Design review of a nanobody against a Sutterella Trm112 family protein

Target, a Trm112 family protein from Sutterella: MTQRIPDFLVCPVCKGKLIAGKSEAAASPEELLCPACALAFPIQDGIPMMLAQDARKLSDEEAAKVKLEAERLSGKAPRPGQF

Starting nanobody: EVQLQESGGGLVQAGGSLRLSCAASGRTSSVYAFGWFRQAPGKEREFVAEILWLIGYTYYADSVKGRFTISRDNAKNTVYLQMNSLKPEDTAVYYCAALTILNPNRSYWGQGTQVTVSS

Predicted starting complex, target first:
Amino acid sequence: MTQRIPDFLVCPVCKGKLIAGKSEAAASPEELLCPACALAFPIQDGIPMMLAQDARKLSDEEAAKVKLEAERLSGKAPRPGQF
Amino acid sequence: EVQLQESGGGLVQAGGSLRLSCAASGRTSSVYAFGWFRQAPGKEREFVAEILWLIGYTYYADSVKGRFTISRDNAKNTVYLQMNSLKPEDTAVYYCAALTILNPNRSYWGQGTQVTVSS
Repeated sequence: MTQRIPDFLVCPVCKGKLIAGKSEAAASPEELLCPACALAFPIQDGIPMMLAQDARKLSDEEAAKVKLEAERLSGKAPRPGQF
Repeated sequence: EVQLQESGGGLVQAGGSLRLSCAASGRTSSVYAFGWFRQAPGKEREFVAEILWLIGYTYYADSVKGRFTISRDNAKNTVYLQMNSLKPEDTAVYYCAALTILNPNRSYWGQGTQVTVSS
């Protein structure tokens, strides 16, 4: 369930796929991340705020992580469970 | 460079619970994935659970699904493995491992903690 995002929800900047992100305490995703643009769009009261002006820029470290995490989740090598 | 130290292992009766901790130190901000592995005597090391640090995605081996939960505490740079409904076949040395953005072709490993489940 954590990786299901409706097909119509894409990055408003690049139209690329988004990844749901959540903190360890959250019951549901708190942000939608665009790895290509290095942007995070907030989810407020269950509503994704999908305007470029609503996005925060990911730090360089966050951008590098989300790219590698997205590649791993998509099944590119190394796959989940391979360390 | 990342250093990992497991703790929380011990002896527990079948059906019991145990919580393992993995404390990370060093360049911990570079870690993007943590995992738990285990190795029983005479067997190859096997995957148990994984968490992707930023997005929070988790993945489990079939043999532990529904019984084990991986979680994280960002403030403490610590990853946990909550093990419930333990069985004698869960007896193993449990290792924590990490992947980093700085050395994506290298994994970092702890020294392991022994878990023994008696019948």

The site centered on the target's helical stretch from Glu61 to Leu73 and its C-terminal tail, which ends in Phe83. In the starting design, the binder's three CDR loops met the helix, while framework, CDR2 and CDR3 side chains surrounded Phe83. Residues are numbered sequentially along each chain, without an antibody numbering scheme.

All structures and binding outcomes here were predicted by a model, and none was measured. Each mutant was made from and compared with the reference, meaning the best design up to that point.

1. Y32V, G35D and I101S together were strongly disfavored by the calculation. Binder Tyr32 had rested against target Lys65, Leu68 and Glu69, and Ile101 against target Glu61, Ala64, Lys65 and Leu68. The mutant could not be placed reliably. Smaller side chains probably uncovered the helix, and Asp35 may have buried a charge near target Phe83.

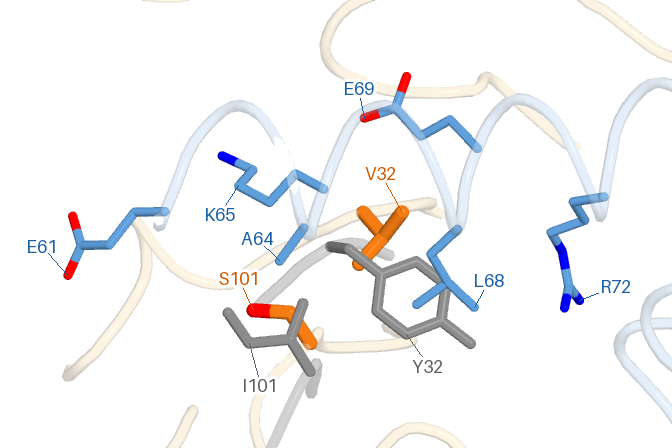
Y32V and I101S near target Lys65, Leu68 and Glu69, with old side chains in gray, new ones in orange and target residues in blue. These views use one predicted model apiece and draw its polar contacts as dashes; some don't hold up in repeat predictions, and the text doesn't count them.

2. The mutant carrying A33I, L52P and L99Y scored far below the reference and had no dependable binding geometry. Binder Leu52 had contacted target Glu69, while Leu99 and, marginally, Ala33 had touched target Phe83. Proline may have distorted CDR2, or the two larger side chains may have crowded Phe83.

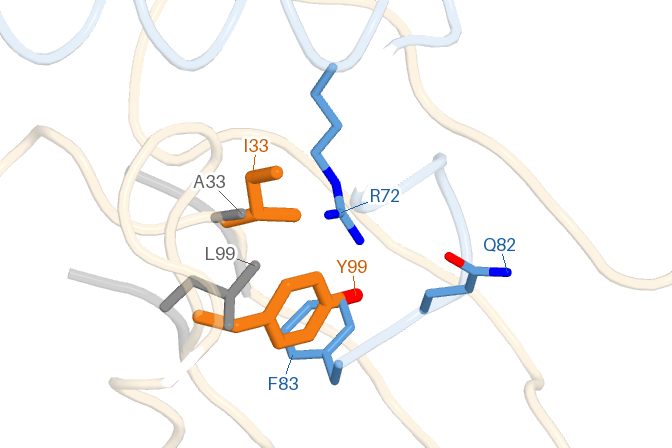
L99Y and A33I, superimposed on the reference pose, near target Arg72, Gln82 and Phe83.

3. Predicted affinity decreased sharply with Y32R, Y57R and A98M. Binder Tyr32 had covered the helix, Tyr57 had met target Gln3 and Leu73, and Ala98 had only grazed target Phe83. No trustworthy complex emerged. An arginine at position 32 could have been repelled by target Lys65 and Arg72, although its effect was not isolated.

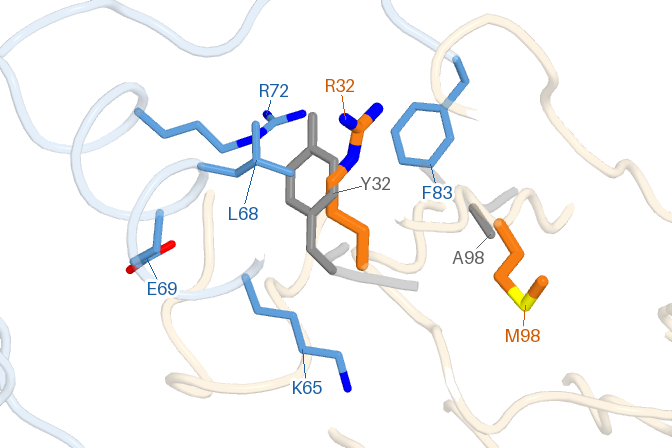
Y32R and A98M with target Lys65, Leu68, Glu69, Arg72 and Phe83.

4. A33V, W53I and L54V were favored by the calculation, and this mutant became the reference. Binder Val33 pressed against target Phe83, which alanine had scarcely reached, and Ile53 gained a backbone hydrogen bond to target Glu69. Binder Val54 kept its own backbone bond to Glu69 and exchanged contact with target Leu33 for packing against that glutamate. Elsewhere, binder Asp73 no longer sat near the like charge of target Glu24, though binder Asn74 lost its hydrogen bond there and Glu50 lost packing against target Arg72. Fuller enclosure of Phe83 and a better seated CDR2 may have outweighed those losses, but no single mutation could be credited.

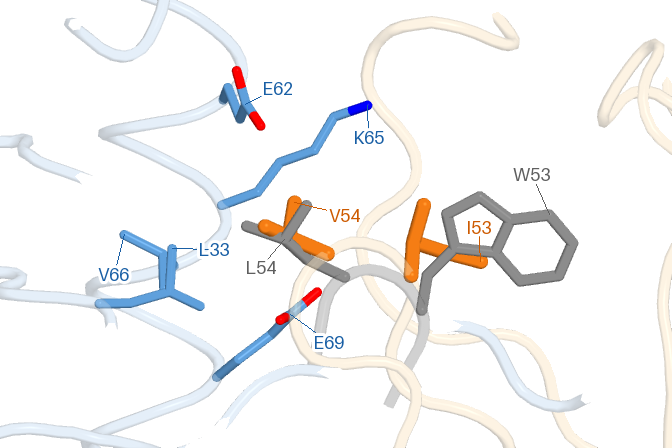
L54V and W53I beside target Leu33, Glu62, Lys65, Val66 and Glu69.

5. Combining S30L, Y32R and E50L gave a mutant that scored far below the new reference. Binder Ser30 had only brushed target Lys65, but Tyr32 had lain along the helix, and Glu50 had formed a salt bridge with target Arg72. Removing both of those interactions plausibly explained why the model found no convincing placement.

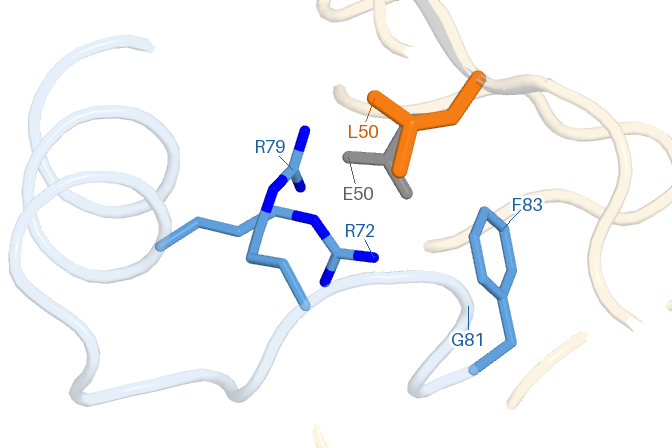
E50L, superimposed on the reference pose, near target Arg72, Gly81 and Phe83.

6. E50L alone decreased predicted affinity. Leucine reached target Pro78 but gave up the salt bridge to target Arg72 and the contact with Phe83. Binder Phe47 also left target Gly81, and a new hydrogen bond from binder Ser107 to the Phe83 backbone apparently did not compensate. The loss was milder than in mutant 5, suggesting that S30L, Y32R or both had added to the damage there.

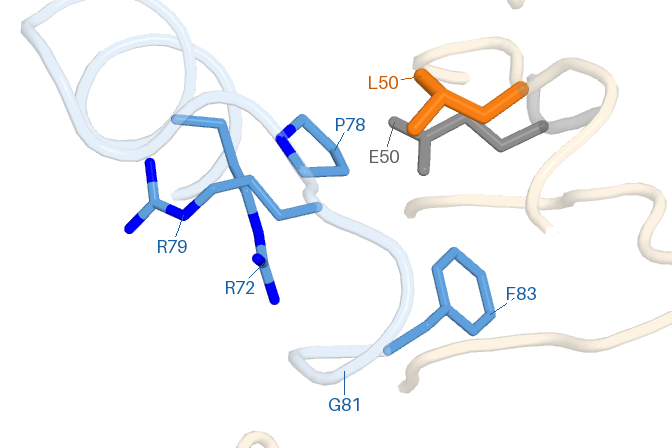
E50L among target Arg72, Pro78, Gly81 and Phe83.

7. Y59F scored level with the reference and was not kept. Phenylalanine preserved the tyrosine's contact with target Leu73 and added one with Pro80. The hydroxyl seemed dispensable against these nonpolar partners.

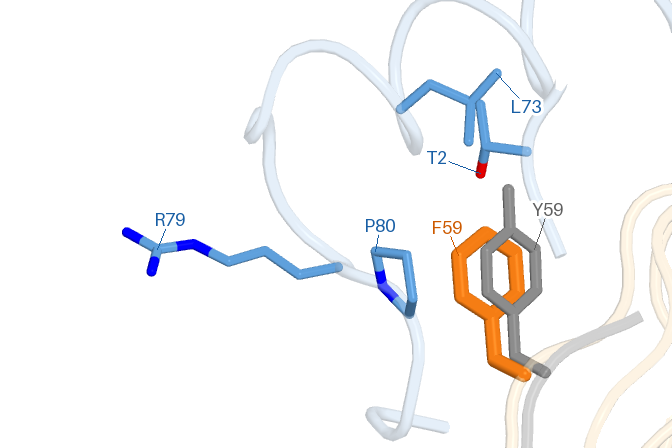
Y59F beside target Leu73 and Pro80.

8. With S30T, I55T and T58E, predicted affinity increased, and all three were carried into the next reference. Binder Thr55 lost isoleucine's contacts with target Leu33 and Leu73, but picked up Ala20 and added a side-chain hydrogen bond to Glu69 while keeping its backbone bonds. Binder Val54 gained a backbone-to-backbone bond with target Lys22. Binder Arg72 formed a salt bridge with target Glu24, although binder Asp73 again approached that like charge. Since binder Thr30 and Glu58 made only glancing contacts, the hydroxyl of Thr55 was a likely contributor, but it was not tested alone.

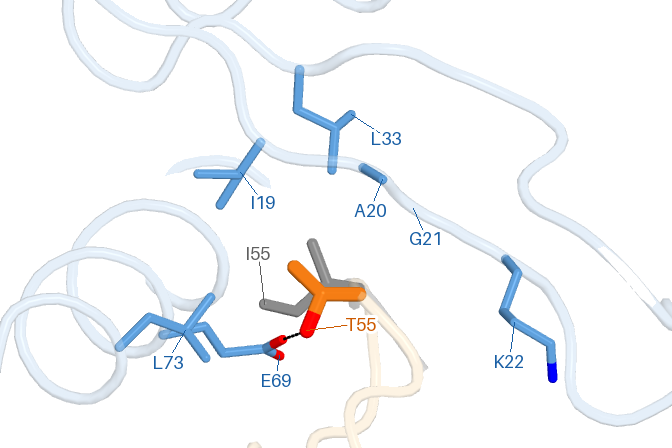
I55T with target Ile19, Ala20, Lys22, Leu33, Glu69 and Leu73.

9. Y59W left predicted affinity about unchanged and was not adopted. Tryptophan leaned on target Pro80, as tyrosine did in the current reference, and binder Asn74 regained a hydrogen bond to target Glu24 without evident benefit. Position 59 appeared indifferent to which aromatic ring it carried.

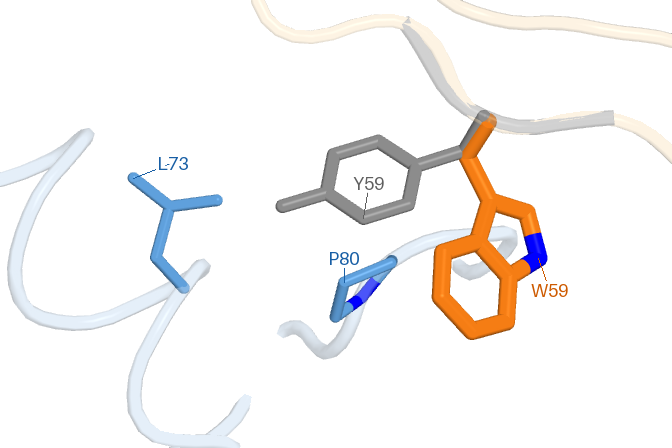
Y59W next to target Leu73 and Pro80.

10. The calculation strongly disfavored V54P, Y57R and E58R. The arginines made new salt bridges, binder Arg57 with target Glu69 and Arg58 with target Glu24. Proline, however, has no amide hydrogen to donate. Position 54 lost its backbone bonds to target Lys22 and Glu69, and neighboring Ile53 lost its bond to Glu69. The added charge pairs apparently could not replace this backbone network.

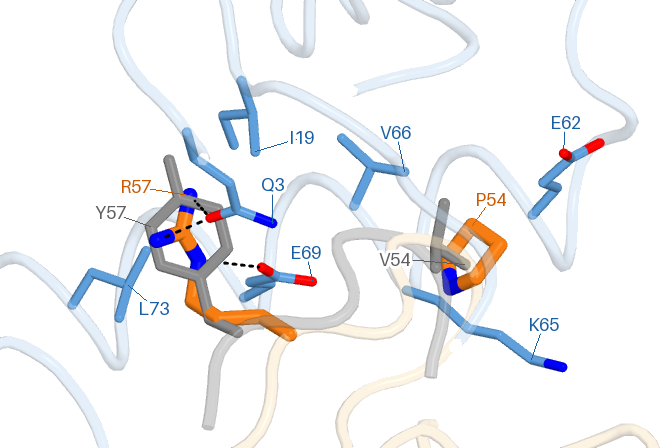
V54P and Y57R near target Lys65, Val66, Glu69 and Leu73.

11. Y32K, V54A and I101L together scored far below the reference, with no reliable arrangement of the two chains. All three original binder residues had lain against the helix, sharing target Lys65. The mutations probably thinned and reshaped this nonpolar cover while bringing a positive charge close to that lysine.

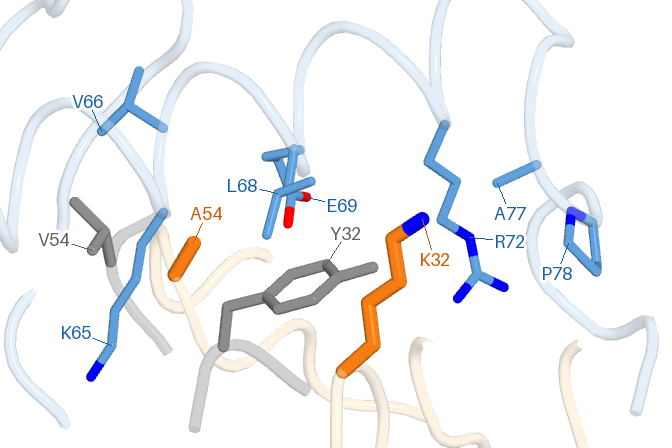
V54A and Y32K with target Lys65, Val66, Leu68, Glu69 and Arg72.

12. L99F was disfavored. Binder Leu99 had helped enclose target Phe83, whereas phenylalanine held no persistent contact with the target. The larger, rigid ring probably did not fit the same space, and a new contact between binder Thr55 and target Leu73 did not make up the difference.

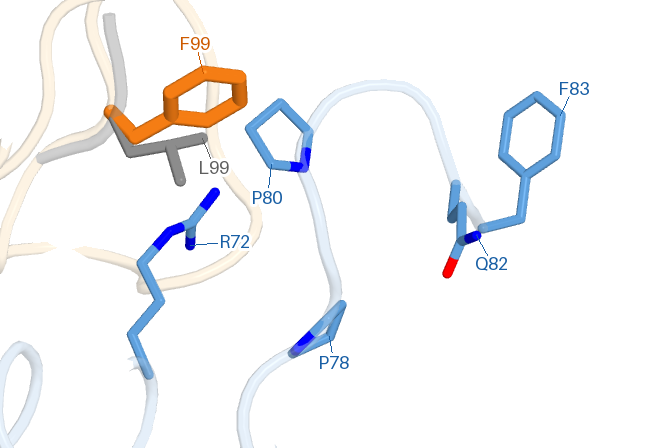
L99F near target Arg72, Pro80, Gln82 and Phe83.

13. Predicted affinity decreased with Y32M. Methionine touched the same target residues as tyrosine, Lys65, Leu68 and Glu69, so the contacts alone did not explain the result. A flat, rigid ring may have covered the helix better than a flexible chain.

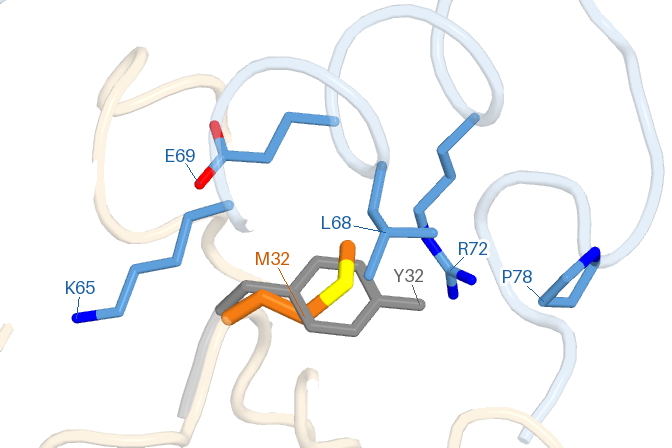
Y32M against target Lys65, Leu68 and Glu69.

14. E50I scored far below the reference. Binder Glu50 had paired with target Arg72 and hydrogen bonded to the backbone of target Gly81, while isoleucine offered only nonpolar contact with target Pro78 and Phe83. Binder Tyr32, Phe47 and Tyr59 also lost their respective contacts with target Glu69, Gly81 and Pro80. Together with E50L, this suggested that the carboxylate held both helix and tail against the binder.

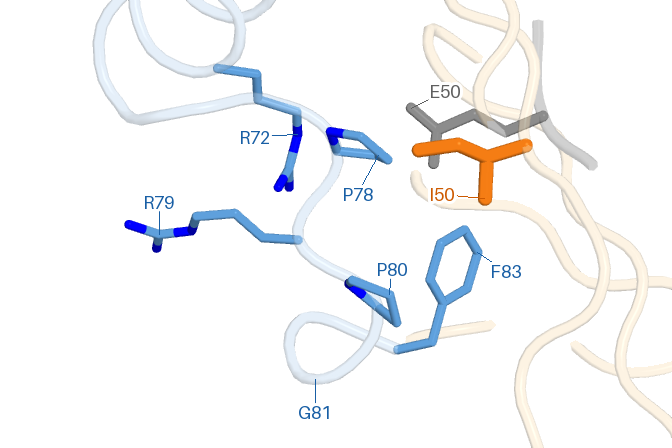
E50I among target Arg72, Pro78, Pro80, Gly81 and Phe83.

15. A98L was neither favored nor disfavored, and the reference stood. Leucine, like alanine, only skimmed target Phe83, probably because this side chain pointed away from it. New hydrogen bonds from binder Arg72 and Asn74 to target Lys22 and Glu24, respectively, brought no predicted gain.

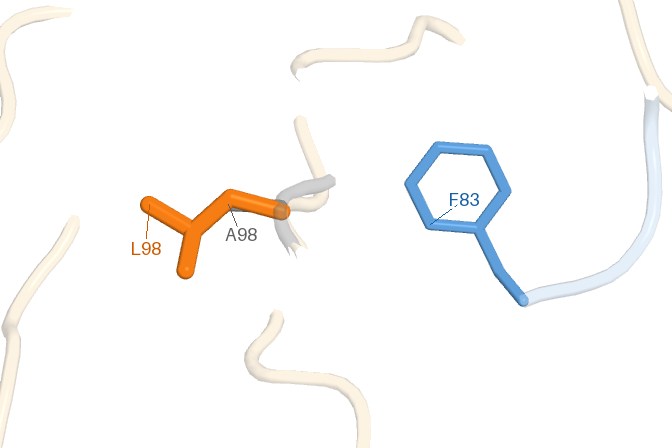
A98L near target Phe83.

16. The A97K mutant scored below the reference. Lysine still touched target Phe83, but binder Trp109 lost contact with that residue, and Glu50 lost its hydrogen bond to target Gly81. A long, charged side chain seemed to disturb the hydrophobic pocket where alanine had left room.

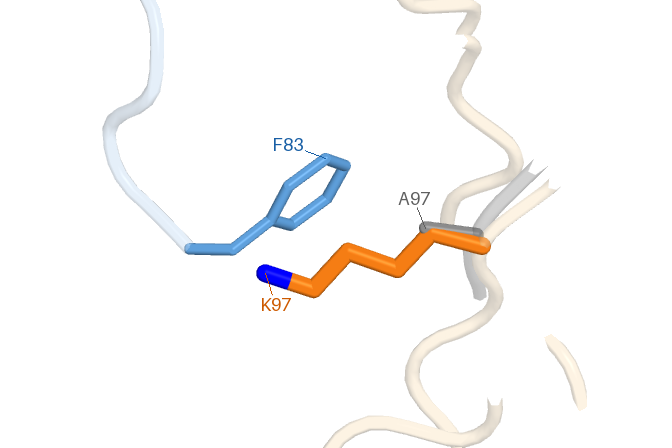
A97K beside target Phe83.

17. Y32K, L52K and P104Y produced a large decrease in predicted affinity, and the complex could not be modelled with confidence. Binder Tyr32 and Leu52 had between them covered target Lys65, Leu68, Glu69 and Leu73, whereas Pro104 had hardly reached target Pro78. The lysines were the likelier cause, since they replaced close packing with positive charge near target Lys65 and Arg72.

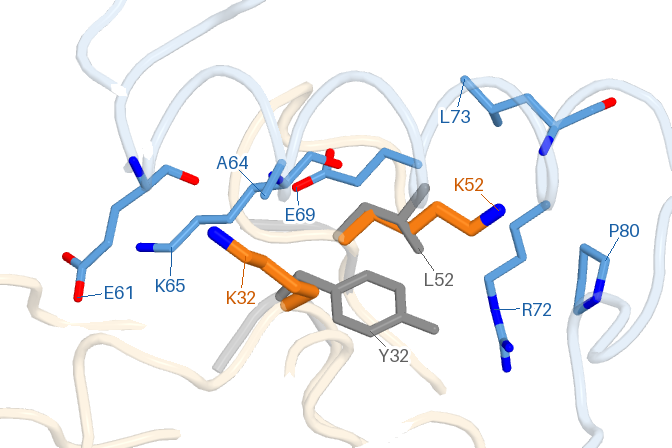
Y32K and L52K, superimposed on the reference pose, near target Lys65, Glu69, Arg72 and Leu73.

18. F34I scored about the same as the reference and was not retained. Neither side chain had more than marginal contact with target Phe83. Binder Val54 gained contact with target Glu62 but lost its backbone bond to Lys22, and binder Arg72 lost its salt bridge to target Glu24, suggesting that neither polar link was essential.

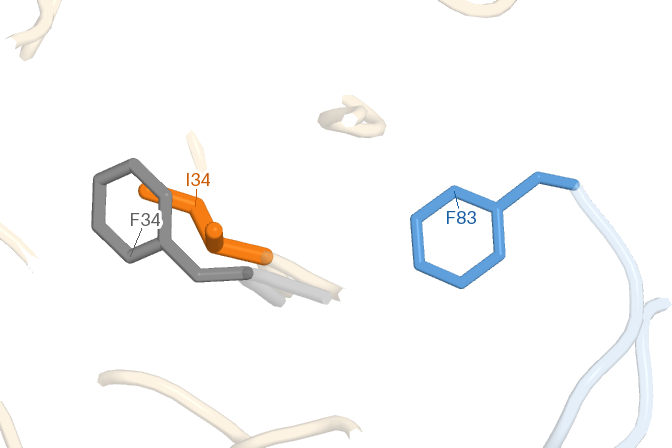
F34I near target Phe83.

19. Y57V was strongly favored by the calculation and became the reference. Valine kept contact with target Leu73 and touched Gln3 where tyrosine had touched Thr2, while binder Thr55 lost its packing against target Ala20 and Glu69. These modest shifts did not account for so large a gain. A compact, beta-branched residue may have fitted more easily between Leu73 and the target's N-terminus, or steadied the CDR2 strand.

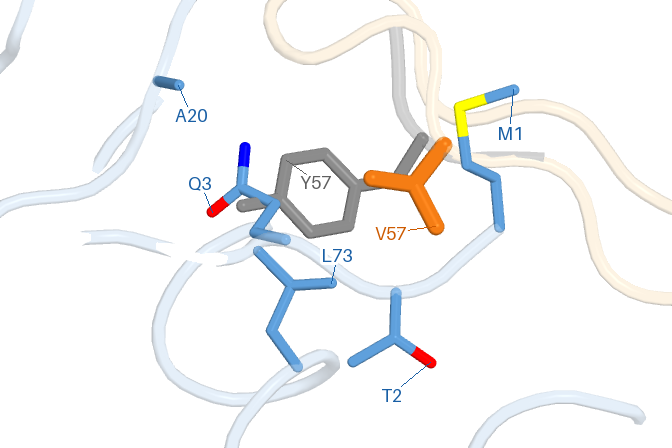
Y57V with target Thr2, Gln3, Ala20 and Leu73.

Mutant 19 was the best design overall. It carried S30T, A33V, W53I, L54V, I55T, Y57V and T58E, scored far above the starting nanobody, and had a confidently predicted interface.

Final nanobody: EVQLQESGGGLVQAGGSLRLSCAASGRTSTVYVFGWFRQAPGKEREFVAEILIVTGVEYYADSVKGRFTISRDNAKNTVYLQMNSLKPEDTAVYYCAALTILNPNRSYWGQGTQVTVSS

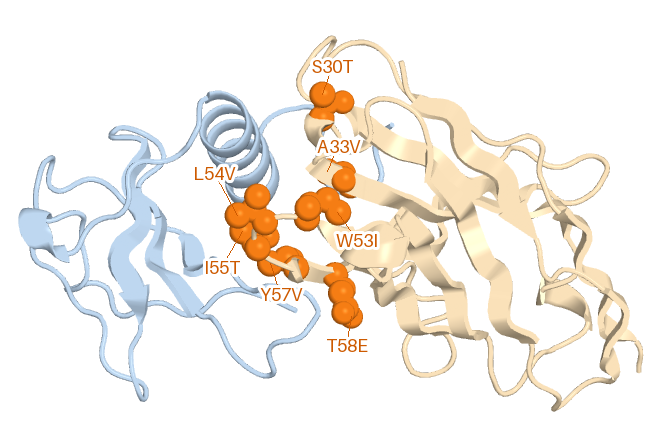
The whole final complex, with the target in pale blue, the binder in pale orange and side chains that differ from the start as orange spheres.

Taken together, the predictions favored a binder that held both the target's helix and its terminal Phe83. Binder Glu50 linked the two through target Arg72 and Gly81, and both hydrophobic replacements were disfavored. Around Phe83, the preferred pocket was hydrophobic, lined by binder Val33, Phe37 and Trp109, with a small residue at 97 and leucine rather than phenylalanine at 99.

Along the helix, the predictions favored tyrosine at binder position 32. Aliphatic Leu52 and Ile101 also stayed, although they were changed only in combinations. The preferred CDR2 had compact, beta-branched residues: Ile53, Val54 and Thr55 offered backbone hydrogen bonds and a hydroxyl to target Glu69, and Val57, beside target Leu73, gave the only predicted gain traced to a single mutation. Binder positions 34, 59 and 98 tolerated the hydrophobic replacements tried, and added bonds to target Glu24 appeared to matter little. The calculation argued against removing the charge at 50, replacing the ring at 32 or crowding Phe83 and, on the weaker evidence of combined mutations, against proline in CDR2 or new positive charges facing the helix.